The target is TusD, a DsrE-family subunit of the bacterial sulfur relay complex TusBCD. Its binding site joins a helical surface to neighboring strands and loops, mixing hydrophobic and charged side chains.

Target sequence: MKILVHLTHGPSAPTQADRAFLIAKTAIEEGHQVSMFLAGAAVELMRDENLNQTLGIGETAITLRDSVNSIIEGGGKIVLSKVSCGARGIEEAELEGKKVELGMPNALVKMTVENDRVITYG

Starting 65-residue minibinder: MSEAEYQDAVFFFMVLAELLRPERFVEVFREQTAGYSRGEVEETKRLLRQQGTPAERRTIAHLDN

Modelled complex:
């Protein structure tokens, strides 16, 4: 199944943000094709200060960076809203090496139409 | 746990019940509720059984083992 996780919860909602990444990670493990679209405050999660944090509450909680790396290594795609990044002062240089993409609003529409299931966190 | 926290957890686990094999769902449920009290685990299960689709409830039923 092709799955889109649309996330707008940022660092102020760490449990919900963690759950969105956990859904993506475990869905990849089950053989689903997974993409994430981060918008609003969720784009802030890609700052190093947030990537270095453990957002989860379970015994097996890992850093957000490890979750992101797992998703990318498993063939997942993570797209950040370029508009949201601009509004929050997140520059492309800050995203260098994180293997994420920037997308305009039409990318979200295209991803929504192209996927079988959309899961919204936010 | 507040009512909102229960609703958030139920949404999360219902998505997992849709996407995961039953065995993997049970593993993730146990991992993610390890910090819950026994009452919180039972209330979460009760809500899942009450709100799931027939397909989701089949996976959720594996928590009874």
């Amino acid at each position: 199944m092709k799955i889109l996780v649309h996330l707008t919860h940022g660092p102020s909602a760490p449990t919900q943000a963690d759950r969105a990444f956990l859904i993506a990670k475990t869905a990849i493990e089950e053989g689903h094709q997974v993409s994430m679209f981060l918008a609003g405050a969720a784009v802030e999660l890609m700052r190093d200060e947030n990537l270095n944090q453990t957002l989860g509450i379970g015994e097996t909680a890992i850093t957000l960076r490890d979750s992101v790396n797992s998703i990318i290594e498993g063939g997942g795609k993570i797209v950040l809203s370029k508009v949201s990044c601009g509004a929050r002062g997140i520059e492309e240089a800050e995203l260098e090496g994180k293997k994420v993409e920037l997308g305009m609003p039409n990318a979200l529409v295209k991803m929504t139409v192209e996927n079988d299931r959309v899961i919204t966190y936010g | 746990m507040s009512e909102a926290e229960y609703q958030d957890a139920v949404f999360f686990f219902m998505v997992l019940a849709e996407l995961l094999r039953p065995e993997r769902f049970v593993e993730v449920f146990r991992e993610q509720t390890a910090g819950y009290s026994r009452g919180e685990v039972e209330e979460t299960k009760r809500l899942l059984r009450q709100q799931g689709t027939p397909a989701e409830r089949r996976t959720i039923a594996h928590l009874d083992n």

The binder's first helix lays F11, F12, V15, L16 and L19 across a patch that includes target I3, L22, I23, I119 and Y121. Binder E18, R21 and R24 form salt bridges with target R117, E30 and E29, respectively. All structures here are modelled, and all effects on binding are predicted from them, not measured.

What happens with L16N in the first helix and L20F in the following loop? The mutant scores far below the starting design, which remains the incumbent. Binder L16 lay against target I23, and L20 against target T26 and E30; now no reliable pose emerges. Polar asparagine may suit I23 poorly, though the bulkier phenylalanine could also be responsible.

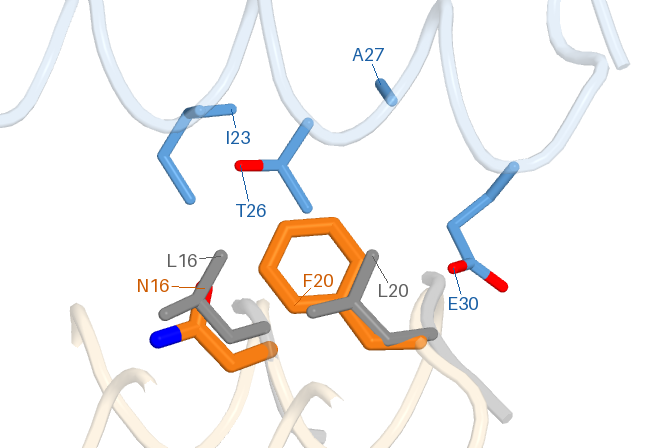
L16N and L20F near target I23, T26 and E30, with old side chains gray, new ones orange and target residues blue. These views use one predicted model apiece and draw its polar contacts as dashes; the discussion ignores those that don't recur across predictions.

How does F12Q fare alongside the loop change R21N? The calculation strongly disfavors the pair and cannot place it with confidence. Binder F12 covered target R19, L22 and I23, while R21 held target E30 through a salt bridge and a backbone hydrogen bond. Losing either the ring or the charge could explain the result.

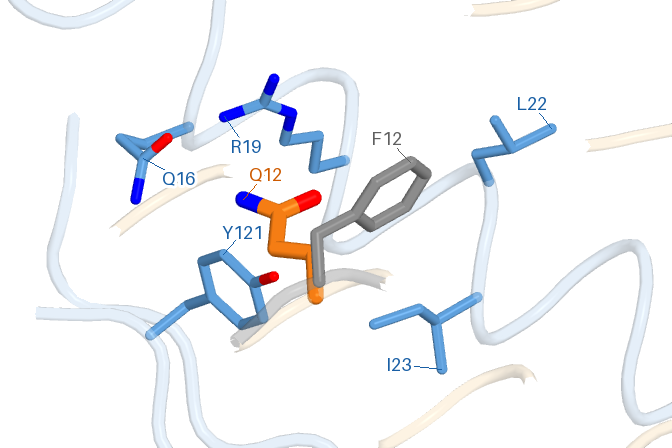
F12Q, overlaid on the incumbent's pose, beside target R19, L22 and I23.

What about D8E and V15I, both in the first helix? Predicted binding is improved, and this mutant becomes the incumbent. Binder residue 8 still meets target Q16, and residue 15 target I23 and I119, although binder F11 loses touch with I119. The slightly larger side chains may fill the same spaces better, but neither can be credited alone.

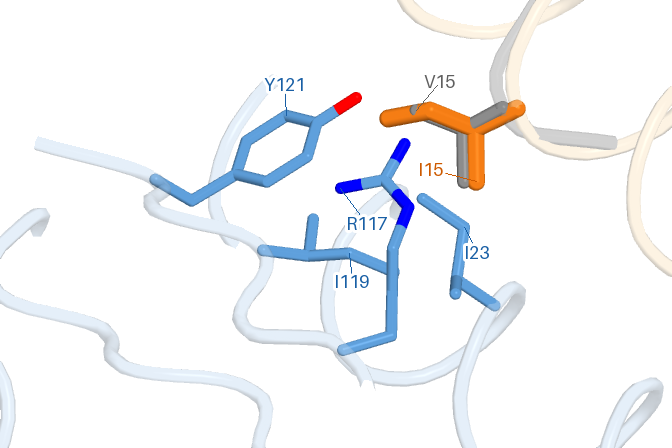
V15I among target I23, R117, I119 and Y121.

Where does F11I lead when joined by R24P in the second helix? It leads far below the incumbent, with no dependable pose. Binder F11 rested on target Y121, and R24 paired with target E29 despite the like charge of target K25 nearby. Proline removes that pairing and may distort the helix, while isoleucine gives up an aromatic contact.

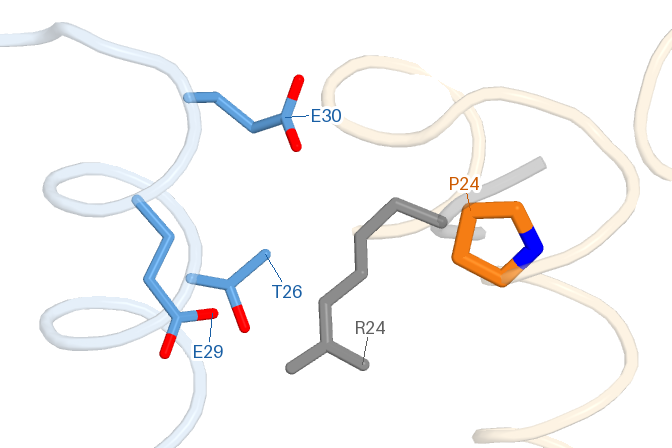
R24P near target T26, E29 and E30.

And A9E alone, in the first helix? Predicted binding is reduced. Binder A9 only grazed target R19, and the glutamate forms a salt bridge with it, but binder E8 loses its contact with target Q16. A new ion pair apparently need not repay what it disturbs next door.

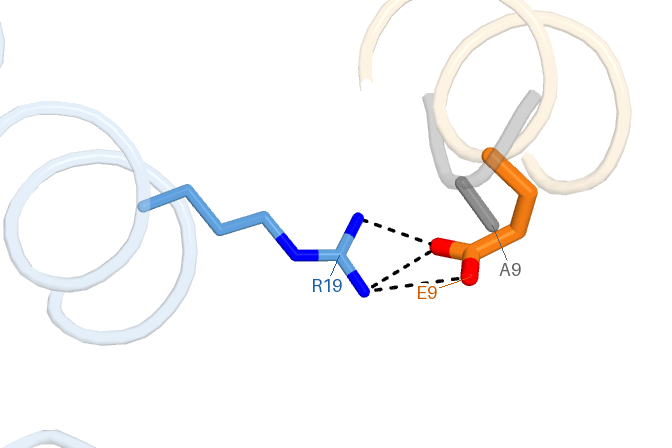
A9E beside target R19.

What does the neighboring change E8T do? It is heavily disfavored by the calculation. Binder E8 lay against target Q16, whereas the mutant has no trustworthy placement. Threonine is shorter, uncharged and branched close to the backbone, so lost reach, lost charge or a less stable helix could each contribute.

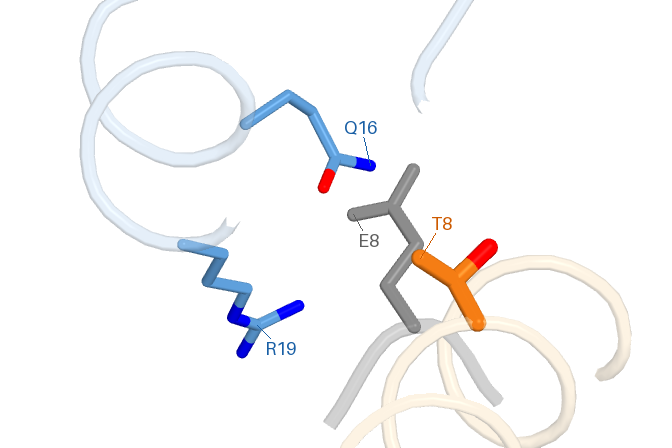
E8T near target Q16 and R19.

How do L19H, ending the first helix, and V28N, in the second, compare? Together they score far below the incumbent, and their pose is uncertain. Binder L19 touched target I3 and H32, while V28 only brushed target L22 and T26. Both changes bring polar groups to places that probably prefer hydrocarbon.

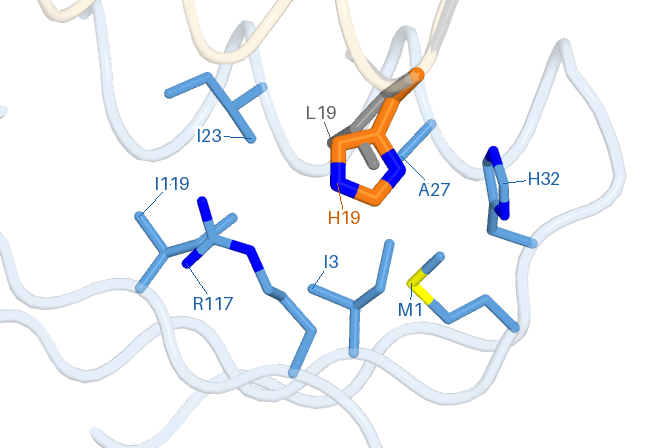
L19H, overlaid on the incumbent's pose, among target M1, I3 and H32.

What if V28I comes with A55R in the fourth helix? The calculation favors this mutant, and both changes are carried forward. Binder I28 now rests against target T26, which valine scarcely reached, while residue 55 makes no lasting target contact before or after. The added packing is the likelier explanation, although the changes are not tested separately.

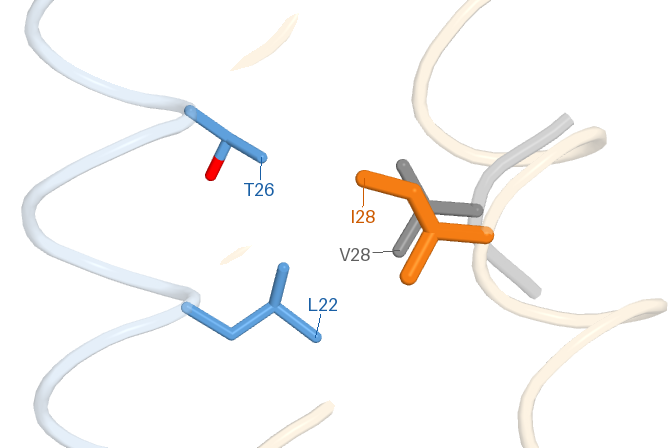
V28I beside target L22 and T26.

What comes of E8F and E31Y, one in each of the first two helices? Predicted binding is sharply reduced, and no convincing pose remains. Binder E8 met target Q16, and E31 hydrogen-bonded to T60 in a target loop. Large rings may fit these polar spots poorly, and two negative charges also disappear.

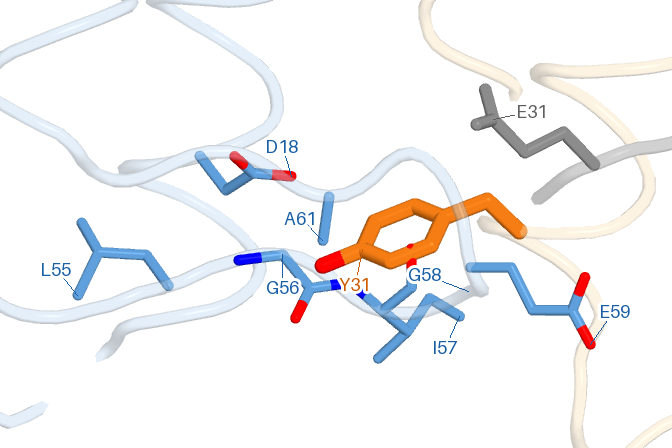
E31Y, overlaid on the incumbent's pose, near target D18, I57 and E59.

How does the single change F11Y fare in the first helix? It scores above the incumbent and takes its place. The binder's ring keeps its contact with target Y121, and the tyrosine adds a hydrogen bond to the backbone of target T120. Since only a hydroxyl is added, that bond is the probable source of the gain.

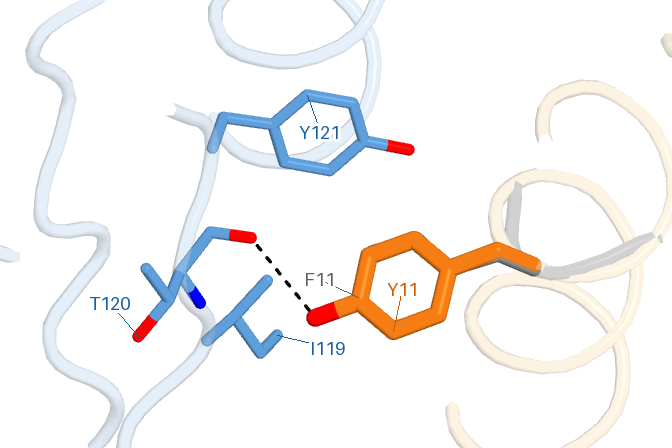
F11Y beside target I119, T120 and Y121.

What about two lysines, L16K and E31K? The pair is strongly disfavored, with no reliable placement. Binder L16 covered target I23, and E31 bonded to target T60. Burying a charge against isoleucine is likely costly, and lysine cannot accept a hydrogen bond as glutamate can.

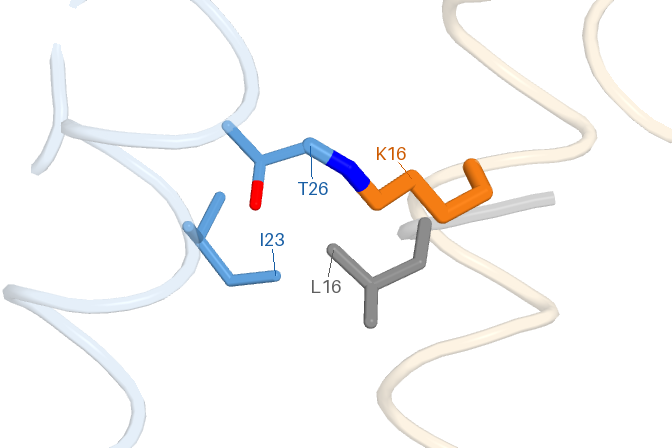
L16K near target I23 and T26.

What follows from E18I and L19V at the end of the first helix? Predicted binding is greatly reduced. Binder residue 18 loses its packing and salt bridge with target R117. Binder V19 keeps the backbone hydrogen bond to target H32 but no longer nestles against it or target I3, presumably because valine is too short.

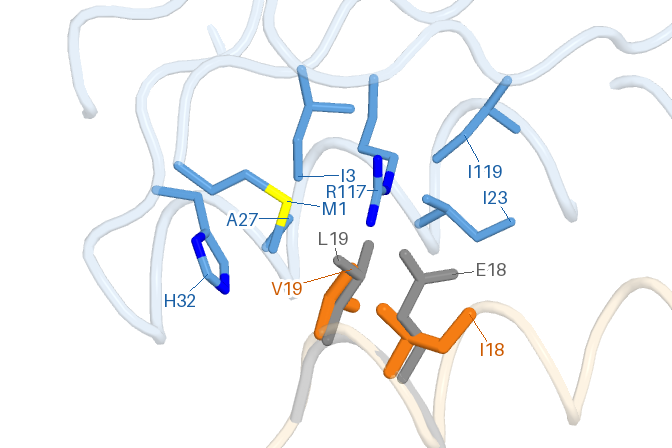
E18I and L19V near target I3, H32 and R117.

And if the changes are L19W and L20K? This mutant scores far below the incumbent. Binder W19 adds target T26, A27 and E30 to leucine's contacts, and K20 trades packing on target E30 for a salt bridge with target E29. Elsewhere, binder E8 and F12 gain contacts, Y11 shifts from target Y121 to I119, and binder R21 loses both links to target E30. The additions seem not to make up for what is displaced.

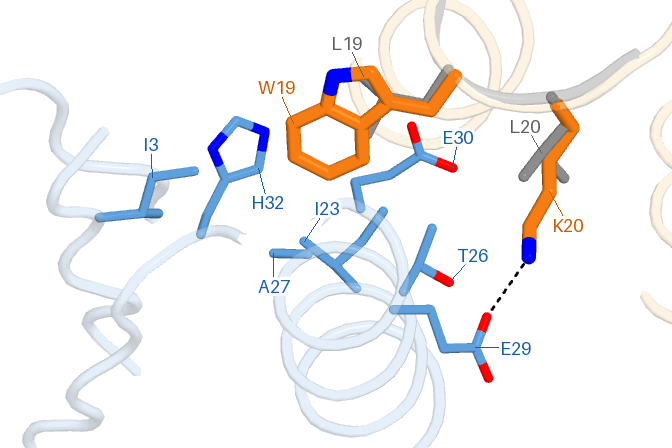
L19W and L20K near target T26, E29, E30 and H32, with the old binder overlaid on the new pose.

What does L19K do by itself? It reduces predicted binding severely and leaves the pose unresolved. Binder L19 sat against target I3 and H32, and here the loss belongs to this one position. A charged tip is probably hard to accommodate where leucine's branched hydrocarbon fitted.

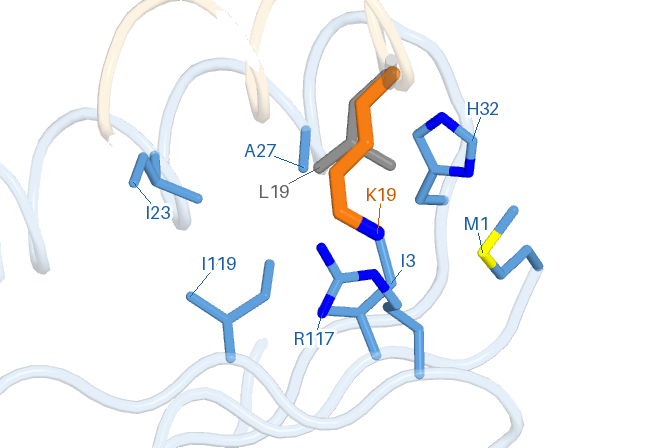
L19K, overlaid on the incumbent's pose, among target I3, A27 and H32.

How does the calculation treat R21K with R24Q? It disfavors them strongly and finds no secure pose. The binder's two arginines paired with target E30 and E29. Lysine keeps the charge but lacks arginine's broad hydrogen-bonding group, and glutamine is neutral, so geometry, charge or both may matter.

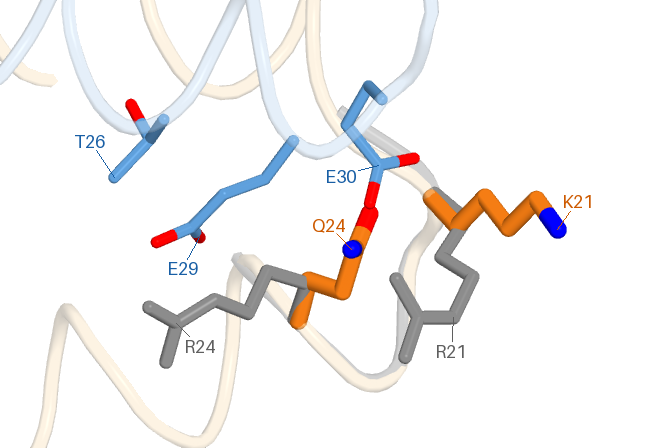
R21K and R24Q, overlaid on the incumbent's pose, near target E29 and E30.

What of I15R in the first helix with L20E in the loop? The mutant falls far below the incumbent and cannot be placed reliably. Binder I15 touched target I23 and I119, and L20 target T26 and E30. Arginine would bring charge into a hydrophobic patch, while glutamate might repel E30.

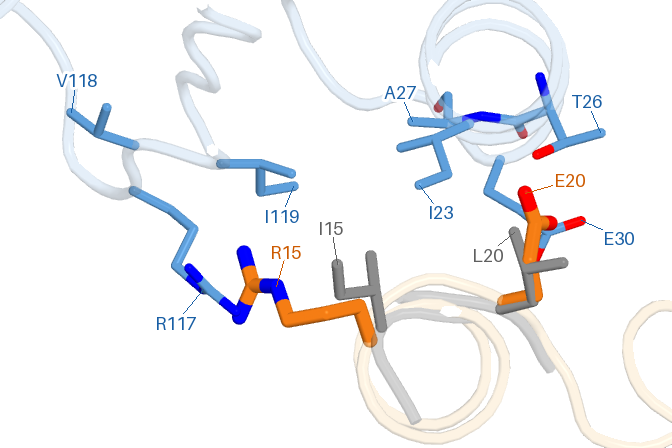
I15R and L20E, overlaid on the incumbent's pose, near target I23, E30 and I119.

Where do E8R and I15M leave the design? Predicted binding is much reduced. Binder R8 still meets target Q16, M15 still meets target I23 and I119, and binder Y11 even gains a contact with I119. The contacts do not explain this loss.

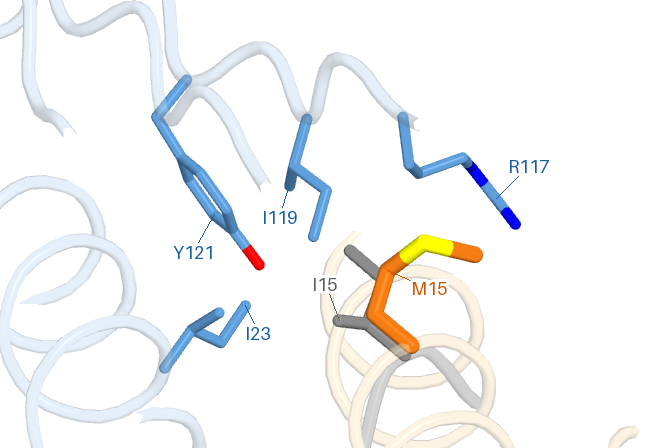
I15M among target I23, I119 and Y121.

What happens when Y11E accompanies L20K? The calculation heavily disfavors the combination, and its pose is uncertain. Binder Y11 engaged target T120 and Y121, and L20 lay on target T26 and E30. Losing the ring is a plausible cause, though the lysine may share responsibility.

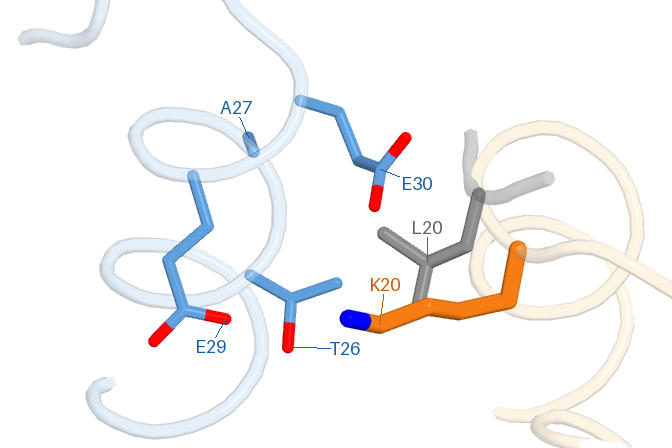
L20K near target T26, E29 and E30.

How do E8W and E18Y fare in the first helix? They score far below the incumbent. Binder W8 keeps target Q16 and adds target Y121. Binder Y18 touches target M1 and hydrogen-bonds to target R117, but the salt bridge to R117 is gone, which may outweigh the new contacts.

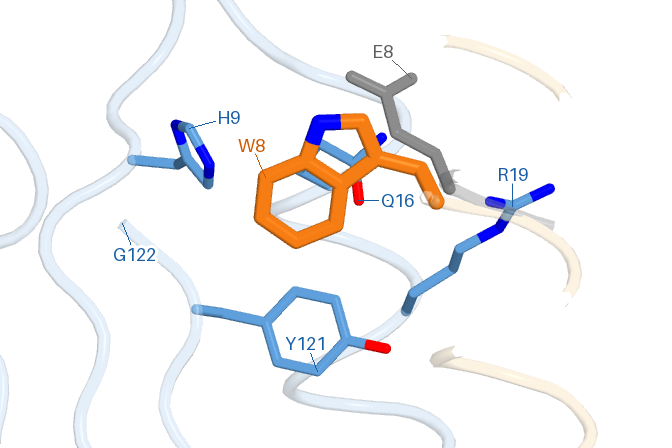
E8W near target Q16 and Y121.

The best design overall carries D8E, F11Y, V15I, V28I and A55R. It scores far above the start, with a confidently predicted interface.

Final sequence: MSEAEYQEAVYFFMILAELLRPERFVEIFREQTAGYSRGEVEETKRLLRQQGTPRERRTIAHLDN

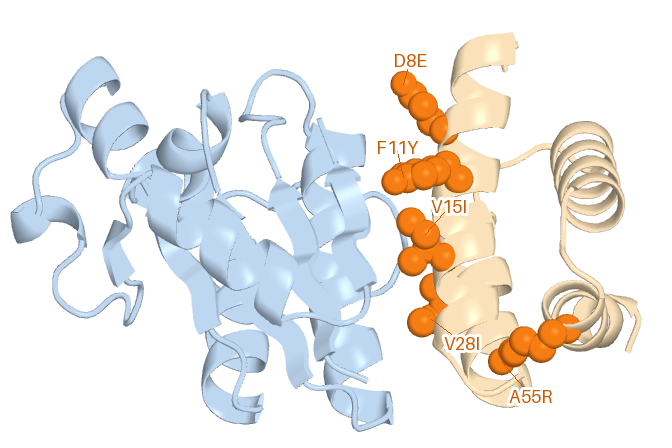
The final complex, with the target pale blue, the binder pale orange and side chains that differ from the start as orange spheres.

What, then, does this target want? The predictions favor a hydrophobic binder face of F12, I15, L16 and L19 over target I3, L22, I23 and I119, with binder L20 and I28 against target T26. Tyrosine suits binder position 11, where it both packs and hydrogen-bonds to a target strand. Around this face, they favor keeping binder E18 opposite target R117, binder R21 and R24 opposite target E30 and E29, and binder E8 and E31 beside target Q16 and T60, though most of these preferences rest on paired changes.

They disfavor charged or strongly polar residues on the hydrophobic face, replacements for binder L19, and new contacts gained at the expense of established salt bridges. Small extensions that preserve a side chain's character and its partners fare best.